Researcher: A tyrosine sits in a loop between helices of the target, an AraC family transcriptional regulator from Escherichia coli, and a nanobody is placed against it.

The target sequence is: MLQRMTINAILKYIEDNIESVRVDINKLVRYSGYSRRYLQLLFKKHMGKTLGEYIQLRRVTRAAVLLRLTKLSINSVSERLLYDSQQTFTREFKKHTGYTPLQYRKMVYGFFSKNNRL

The starting nanobody, our binder, is: EVQLVESGGGLVQPGGSLRLSCAASGRSISSYDMGWFRQAPGQEREFVALILRRGFFKDYSDSAKGRFTISRDNAKNTVYLQMNSLKPEDTGVYFCAAFRGVNARDRYWGQGTQVTVSS

The two are predicted to dock like this:
Amino acid sequence: MLQRMTINAILKYIEDNIESVRVDINKLVRYSGYSRRYLQLLFKKHMGKTLGEYIQLRRVTRAAVLLRLTKLSINSVSERLLYDSQQTFTREFKKHTGYTPLQYRKMVYGFFSKNNRL
Amino acid sequence: EVQLVESGGGLVQPGGSLRLSCAASGRSISSYDMGWFRQAPGQEREFVALILRRGFFKDYSDSAKGRFTISRDNAKNTVYLQMNSLKPEDTGVYFCAAFRGVNARDRYWGQGTQVTVSS
């Protein structure tokens, strides 16, 4: 199996599914045709992060877009991205961005005047 | 206190590319979130791209997504905007910004660099 095809397929799956379903690492492993361990090593070699770390970064990135572009409550953003709780969402968001979701929203609303809606 | 100086603007044909640079002095950009904004004549300044000081986090406007890439080089104290597939609608003055948190007093702007995409 060619390495580039496997990584690109994983990236496409993550991007296509991050808002609508729980991204399932077990399904990705079966899709790739590799062991979980080998896929993690291959992904880390090419992306510099584990699959899990990357998936969380993409969820937080999508959350930040929703915070900037919509008026959804913090809880609604958390639920849309399938976080277990608003508390978990806040912790993960702050871990990756340095801001709580509310702080981030205040920053982008006050500084970025354009408002694009979903 | 941070001073920001943009460069790399110019005249380019539609479909062309430009790389903007934002050189910072006074303080390290490693302590700041950085962004690019643009303003066309008669228009309000609009958001283009953001790169946070922490991690890989980047955000783009809908018009920039897929065509523009923001990056930072903390060692050179410089932020970049690679602009590909330029359109006449991208014409305007591009400003670099540095900010930290929600406090307006911690926001700094450069003077801007002109980008003109001729039809």
């Amino acid at each position: 199996m060619l390495q580039r095809m496997t990584i690109n397929a994983i990236l496409k799956y993550i991007e296509d599914n991050i808002e609508s379903v729980r991204v399932d690492i077990n399904k990705l492993v079966r899709y790739s045709g590799y062991s979980r361990r080998y896929l993690q090593l291959l992904f880390k070699k090419h992306m510099g992060k584990t699959l899990g770390e990357y998936i969380q970064l993409r969820r937080v990135t999508r959350a930040a877009v929703l915070l900037r572009l919509t008026k959804l409550s913090i809880n609604s953003v958390s639920e849309r991205l399938l976080y277990d709780s608003q508390q978990t969402f806040t912790r993960e968001f702050k871990k990756h961005t340095g801001y709580t979701p509310l702080q981030y929203r205040k920053m982008v609303y006050g500084f970025f005047s354009k408002n694009n809606r979903l | 206190e941070v001073q920001l100086v943009e460069s790399g603007g110019g005249l380019v044909q539609p479909g062309g590319s430009l790389r903007l640079s934002c050189a910072a002095s006074g303080r390290s950009i490693s302590s700041y979130d950085m962004g690019w904004f643009r303003q066309a004549p008669g228009q309000e300044r609009e958001f283009v791209a953001l790169i946070l000081r922490r991690g890989f986090f980047k955000d783009y406007s809908d018009s920039a997504k897929g065509r523009f890439t923001i990056s930072r080089d903390n060692a050179k104290n410089t932020v970049y905007l690679q602009m590909n597939s330029l359109k006449p609608e991208d014409t305007g003055v591009y400003f670099c910004a540095a900010f930290r948190g929600v406090n307006a007093r911690d926001r700094y702007w450069g003077q801007g660099t002109q980008v003109t995409v001729s039809s």

Numbering runs sequentially along each chain, not by an antibody scheme. How do they meet?

Modeller: All structures and outcomes here are computed, not measured. That tyrosine is the target's Tyr99, hydrogen-bonded to the binder's Asp33, Arg53 and Gly101 backbone. Binder Phe57 lies against the target's helices, binder Asp59 forms a salt bridge with target Arg68, and CDR3 and framework side chains surround target Phe111. Each trial edits the template, the best design so far, and is compared with it.

Researcher: What does glutamate in place of Arg53, in the binder's CDR2, do?

Modeller: It is predicted to be deleterious. Arginine donates a hydrogen bond to target Tyr99, which the shorter, negative glutamate probably cannot reproduce. The variant has no reliable pose to confirm that.

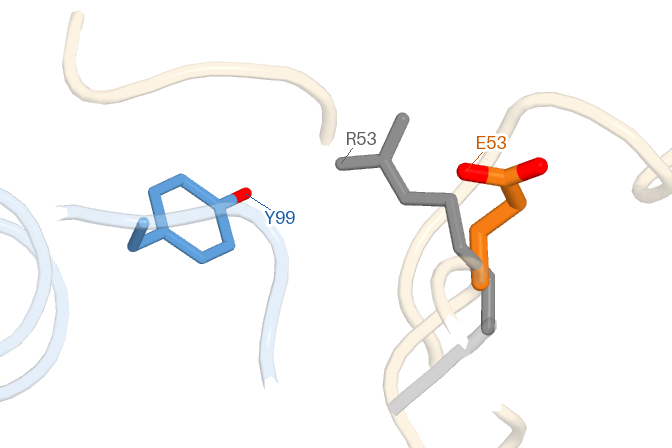
Glutamate in place of Arg53 near target Tyr99, with the old side chain gray, the new one orange and target residues blue. Throughout, dashed lines are the polar contacts of just the one model drawn; the text counts only contacts that most of the models share.

Researcher: In CDR3, what about threonine in place of Gly101 and alanine in place of Val102?

Modeller: Predicted affinity decreases. Threonine only grazes target Tyr99, losing glycine's backbone hydrogen bond. Alanine touches target Tyr99 and Gln103 but gives up valine's contacts with Lys106 and Met107. Binder Arg53 also loses its bond to Tyr99. Either edit could be responsible.

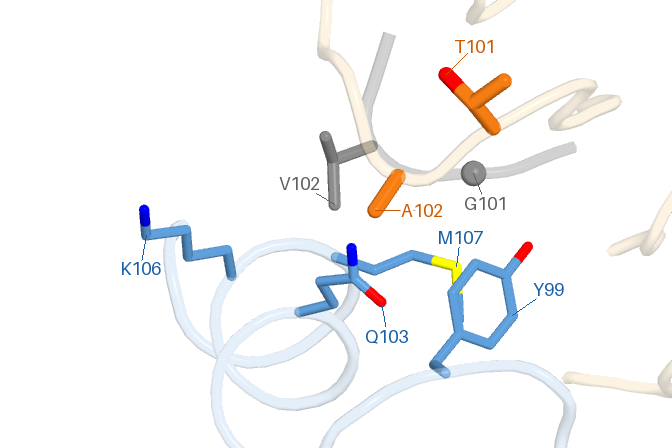
Threonine at 101 and alanine at 102, with target Tyr99, Gln103, Lys106 and Met107.

Researcher: And tyrosine in place of Asp33, in CDR1?

Modeller: That comes out far behind in the prediction. Aspartate both touches and hydrogen-bonds to target Tyr99. A bulky ring may not fit there, though the variant cannot be placed with confidence.

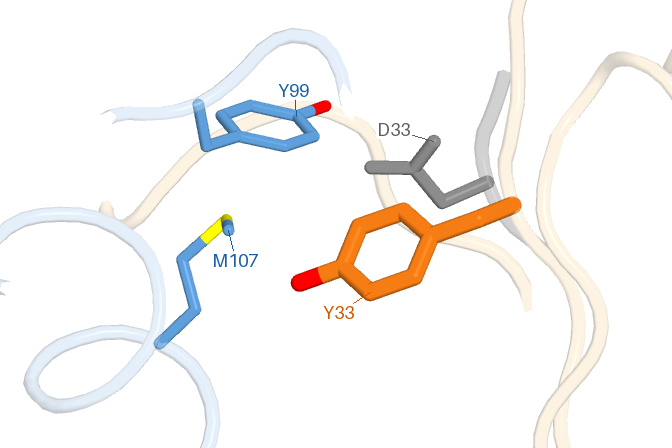
Tyrosine in place of Asp33, with target Tyr99 and Met107.

Researcher: How does leucine in place of Phe57, in CDR2, fare?

Modeller: It is predicted to be neutral, and the template stays. Phenylalanine spans target Val60, Thr61, Ala64, Thr97 and Tyr104, while leucine keeps only Val60 and Thr61. A smaller hydrophobic group apparently suffices.

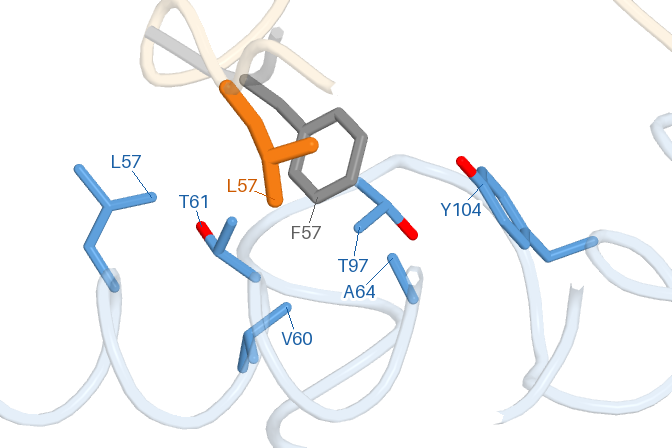
Leucine in place of Phe57, with target Leu57, Val60, Thr61, Ala64, Thr97 and Tyr104.

Researcher: Take tryptophan in place of Arg54 with tyrosine in place of Asp59, both in CDR2.

Modeller: The pair is predicted to bind far more weakly. Arg54 only brushes the target from Lys94 to Gly98, whereas Asp59 pairs with target Arg68. Losing that salt bridge or adding bulk could explain it, but no dependable pose emerges.

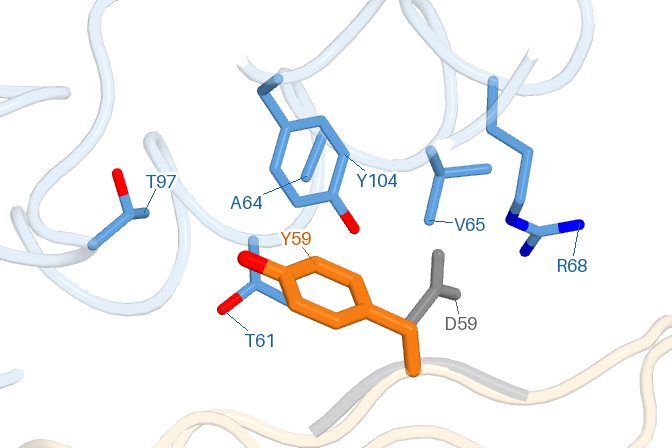
Tyrosine in place of Asp59, laid onto the earlier design's pose, near target Ala64, Val65, Arg68 and Tyr104.

Researcher: What about alanine in place of Asp33 and threonine in place of Asp59?

Modeller: This design is inferior by the score. Alanine touches target Tyr99 and Met107 and bonds to Tyr99 through its backbone, while binder Gly101 loses its own bond. Threonine rests against target Arg68 without a salt bridge. New contacts from binder Leu52 and Arg53 seemingly cannot make up for removing both carboxylates.

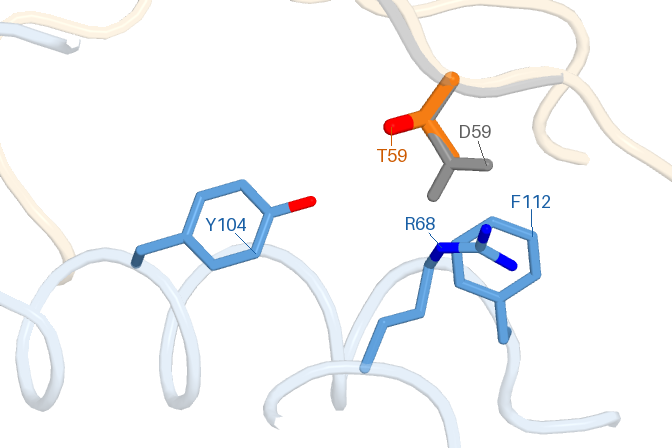
Threonine in place of Asp59, with the old binder laid onto the new pose, near target Arg68, Tyr104 and Phe112.

Researcher: In CDR3, suppose we have glutamine in place of Arg100 and phenylalanine in place of Ala104.

Modeller: Predicted affinity increases, and both edits enter the template. Arginine skims target Tyr99, and glutamine makes no lasting contact. Alanine has no consistent partner, but phenylalanine reaches target Met107 and Phe111. That hydrophobic packing plausibly outweighs the loss of binder Gly101's hydrogen bond, although neither edit is tested alone.

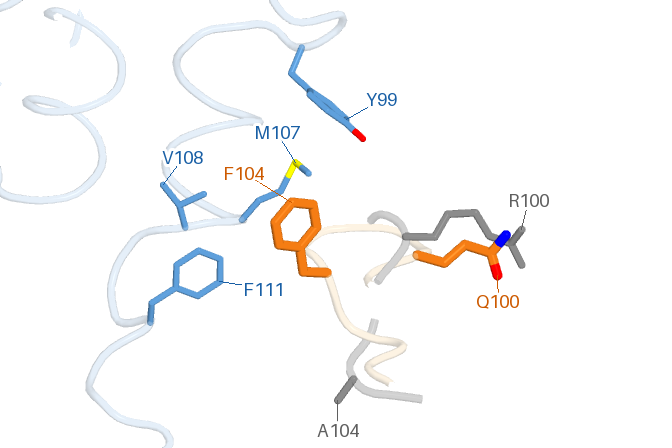
Glutamine at 100 and phenylalanine at 104, with the old binder laid onto the new pose, near target Tyr99, Met107, Val108 and Phe111.

Researcher: What follows from glutamine in place of Phe56, in CDR2?

Modeller: It is far inferior by the score, with no trustworthy pose. Phe56 has no persistent contact with the target, so the contacts do not explain this. It might support the loop's shape.

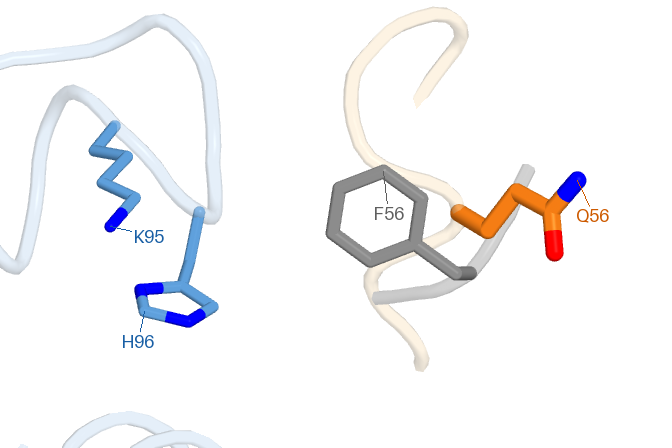
Glutamine in place of Phe56, with target Lys95 and His96.

Researcher: And lysine in place of Arg54?

Modeller: Lysine comes out ahead in the prediction and is carried forward. In the template, arginine lies against target Gly98; lysine reaches Thr97 too, and binder Asp33 regains its packing against target Tyr99. The slimmer tip may settle more easily along this turn.

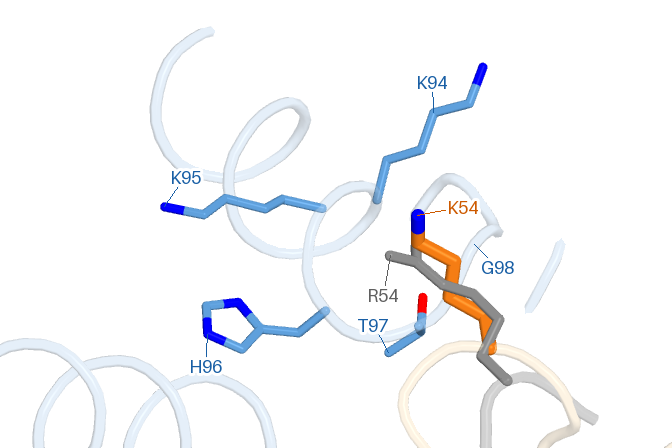
Lysine in place of Arg54, beside the target from Lys94 to Gly98.

Researcher: Next door, what does asparagine in place of Gly55 do?

Modeller: Predicted affinity is essentially unchanged, so the template keeps glycine. Asparagine adds hydrogen bonds to the backbone of target Lys95 and His96, where glycine has no regular contact. Those bonds may only repay the cost of displacing water.

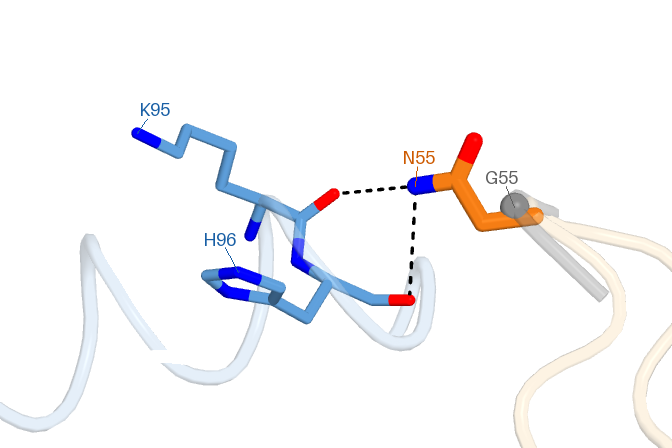
Asparagine in place of Gly55, with target Lys95 and His96.

Researcher: What if asparagine in place of Gly55 comes with tryptophan in place of Phe99, in the binder's CDR3?

Modeller: Together they are predicted to bind more tightly, and both join the template. Asparagine makes the same backbone bonds. Phenylalanine touches target Phe111, while the larger tryptophan also covers Met107, and binder Gly101 recovers its bond to target Tyr99. Since asparagine alone is neutral, the gain points to tryptophan, by itself or in combination.

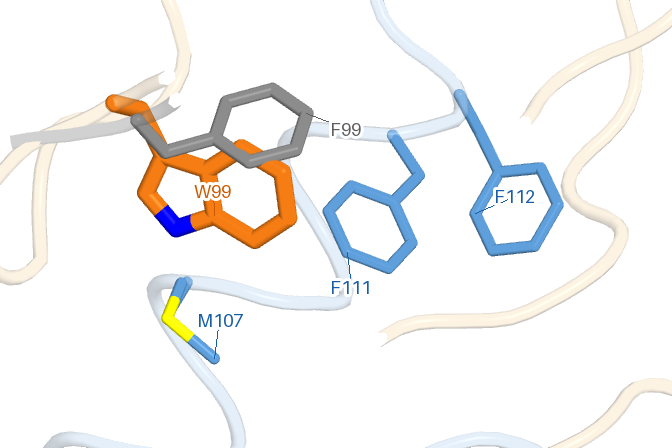
Tryptophan in place of Phe99, with target Met107, Phe111 and Phe112.

Researcher: How about arginine in place of Asp33 and leucine in place of Phe104?

Modeller: Predicted affinity decreases sharply. Arginine bonds to target Tyr99 but lacks aspartate's packing. Leucine touches target Met107 and Phe111, where phenylalanine now covers Gly110 and Phe111. Binder Arg53 and Arg107 lose their bonds to target Tyr99 and the Asn115 backbone. The charge reversal, the lost ring or both may be responsible.

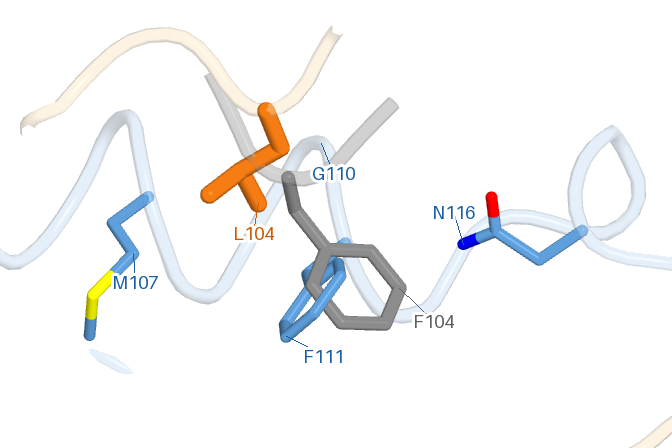
Leucine in place of Phe104, with target Met107, Gly110, Phe111 and Asn116.

Researcher: And asparagine in place of Asp33 with lysine in place of Trp99?

Modeller: These edits are predicted to be deleterious. Asparagine keeps the bond to target Tyr99 and shifts its packing to Met107 and Phe111, but binder Arg53 loses its bond. Lysine touches target Gly110 and Phe111, leaving Met107. A charge probably suits that hydrophobic patch poorly, though the edits cannot be separated.

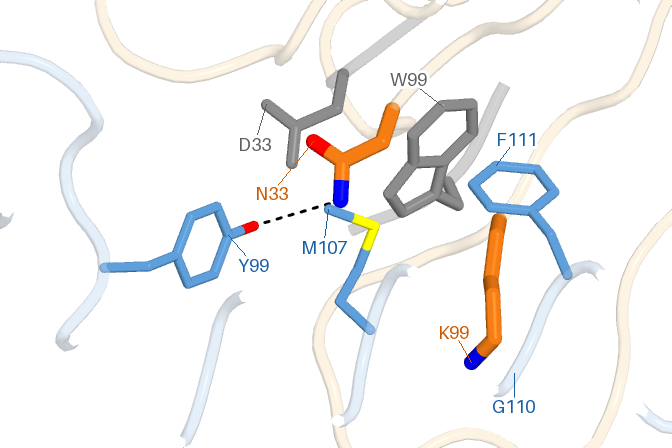
Asparagine at 33 and lysine at 99, with target Tyr99, Met107, Gly110 and Phe111.

Researcher: What of tyrosine in place of Leu52, in CDR2, and histidine in place of Phe104?

Modeller: The prediction puts them far behind, without a credible pose. Leu52 nestles against target Thr97 and Tyr99, where a ring might crowd, and histidine offers target Phe111 a more polar partner. Both explanations are tentative.

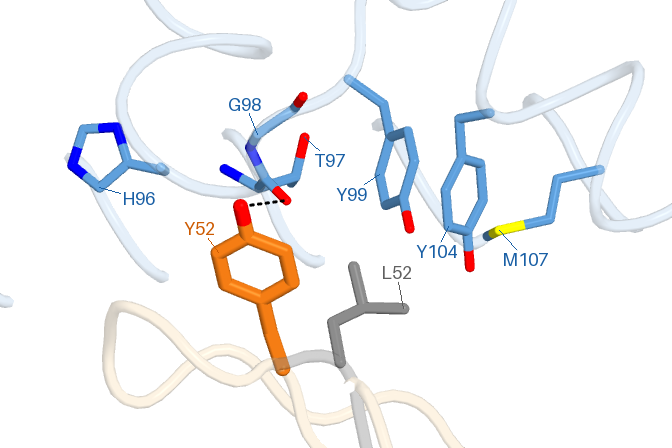
Tyrosine in place of Leu52, with target His96 to Tyr99, Tyr104 and Met107.

Researcher: Consider serine in place of Asp33 and tyrosine in place of Phe104.

Modeller: That variant is predicted to bind more weakly. Serine scarcely reaches target Tyr99, while the new tyrosine keeps phenylalanine's contacts with target Gly110 and Phe111. Binder Arg53 and Arg107 again lose their hydrogen bonds. This suggests serine costs more, without isolating it.

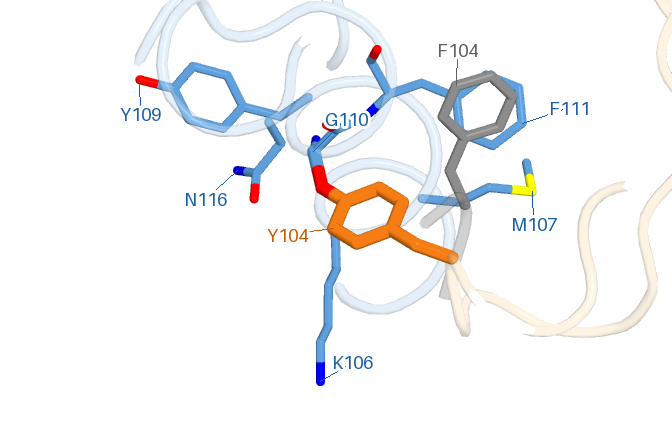
Tyrosine in place of Phe104, near target Met107, Gly110, Phe111 and Asn116.

Researcher: What happens with aspartate in place of Lys54?

Modeller: It is predicted to be strongly deleterious, and the pose becomes uncertain. Lysine's long chain lies along target Thr97 and Gly98. Aspartate may be too short, or its charge may be repelled by backbone carbonyls in that turn.

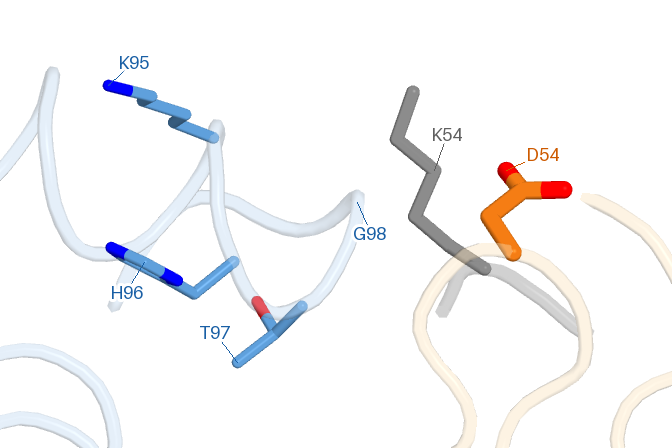
Aspartate in place of Lys54, beside the target from Lys95 to Gly98.

Researcher: How do tryptophan in place of Phe57 and phenylalanine in place of Gly101 compare?

Modeller: They are much inferior by the score. Tryptophan keeps most of the old ring's contacts, trading target Leu57 for His96 and Tyr104. Phenylalanine at 101 finds no stable partner, and glycine's backbone bond to target Tyr99 disappears. As with threonine there, the loop may need glycine's flexibility, but both trials include another edit.

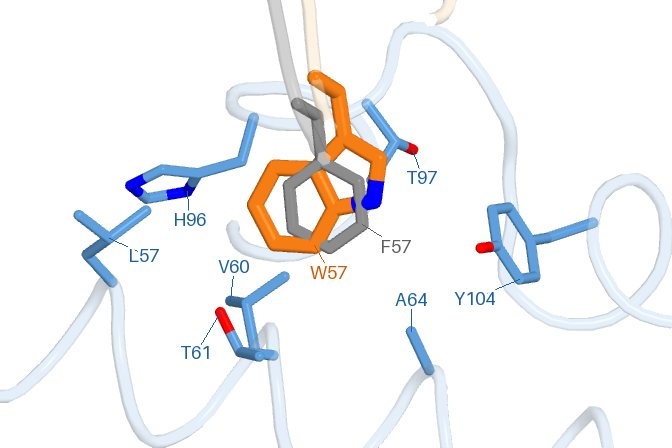
Tryptophan in place of Phe57, near target Leu57, Val60, Thr61, Ala64, His96, Thr97 and Tyr104.

Researcher: And leucine in place of Asn55 with tyrosine in place of Phe57?

Modeller: Predicted affinity decreases greatly, and the binder's placement is unclear. Leucine's side chain cannot make asparagine's bonds to the target backbone, but glycine does without them too. Leucine's bulk, or tyrosine's hydroxyl on the largely nonpolar patch around target Val60 and Ala64, seems a likelier cause.

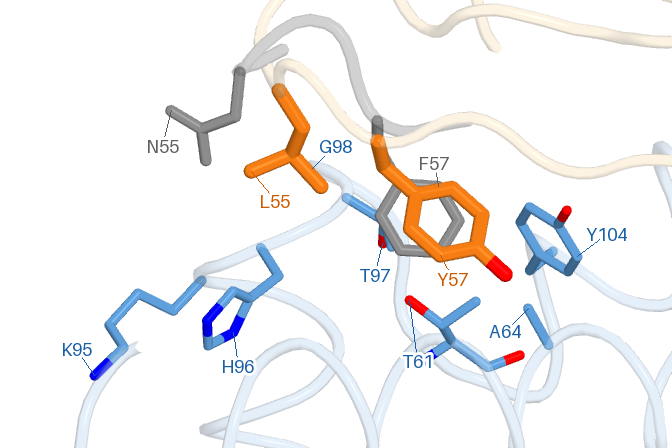
Leucine at 55 and tyrosine at 57, laid onto the earlier design's pose, near target Thr61, Ala64, Lys95 to Gly98 and Tyr104.

Researcher: What does tryptophan in place of Phe104 give?

Modeller: It comes out level in the prediction, so phenylalanine stays. Tryptophan retains target Gly110 and Phe111, adding a bond to the Gly110 backbone and contact with Asn116, while binder Val102 loses target Lys106. Either ring seems adequate.

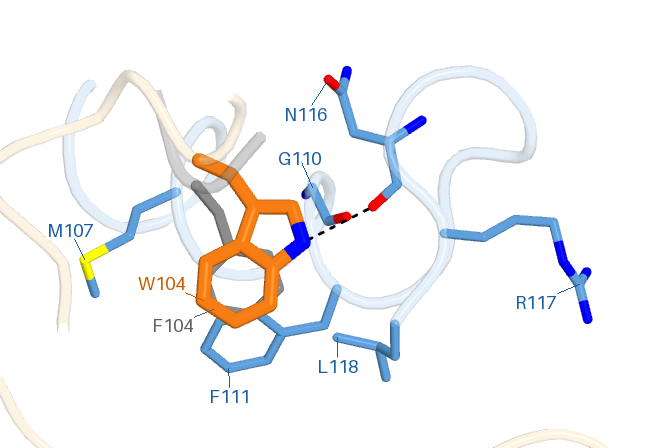
Tryptophan in place of Phe104, near target Met107, Gly110, Phe111 and Asn116 to Leu118.

Researcher: Which design is best overall?

Modeller: The template carrying Lys54, Asn55, Trp99, Gln100 and Phe104. It is far superior to the start by the score, and its predicted interface is confident.

Its sequence is: EVQLVESGGGLVQPGGSLRLSCAASGRSISSYDMGWFRQAPGQEREFVALILRKNFFKDYSDSAKGRFTISRDNAKNTVYLQMNSLKPEDTGVYFCAAWQGVNFRDRYWGQGTQVTVSS

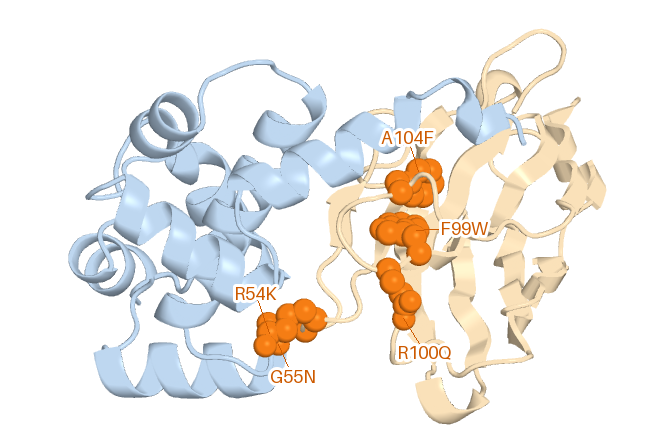
The whole final complex, with the target pale blue, the binder pale orange and side chains that differ from the start as orange spheres.

Researcher: What does this target want from a binder?

Modeller: The predictions favor large aromatic side chains against target Phe111 and its neighbors Met107 and Gly110: tryptophan at binder position 99, and phenylalanine or tryptophan at 104. Around target Tyr99, they favor hydrogen bonds from binder Asp33, Arg53 and the Gly101 backbone, with Leu52 alongside. Binder position 54 does best with lysine along target Thr97 and Gly98, and 55 accepts glycine or asparagine. Phenylalanine at 57 covers target Val60 and Thr61, with leucine comparable in the starting design, and binder Asp59 pairs with target Arg68.

They disfavor acidic side chains at binder positions 53 and 54, tyrosine at 33, and glutamine at 56, even though Phe56 makes no lasting contact. Other replacements of Asp33, and those of Leu52, Asp59 and Gly101, also fall behind, but only in paired edits, so that warning is less certain. Extra hydrogen bonds alone do not guarantee a predicted gain.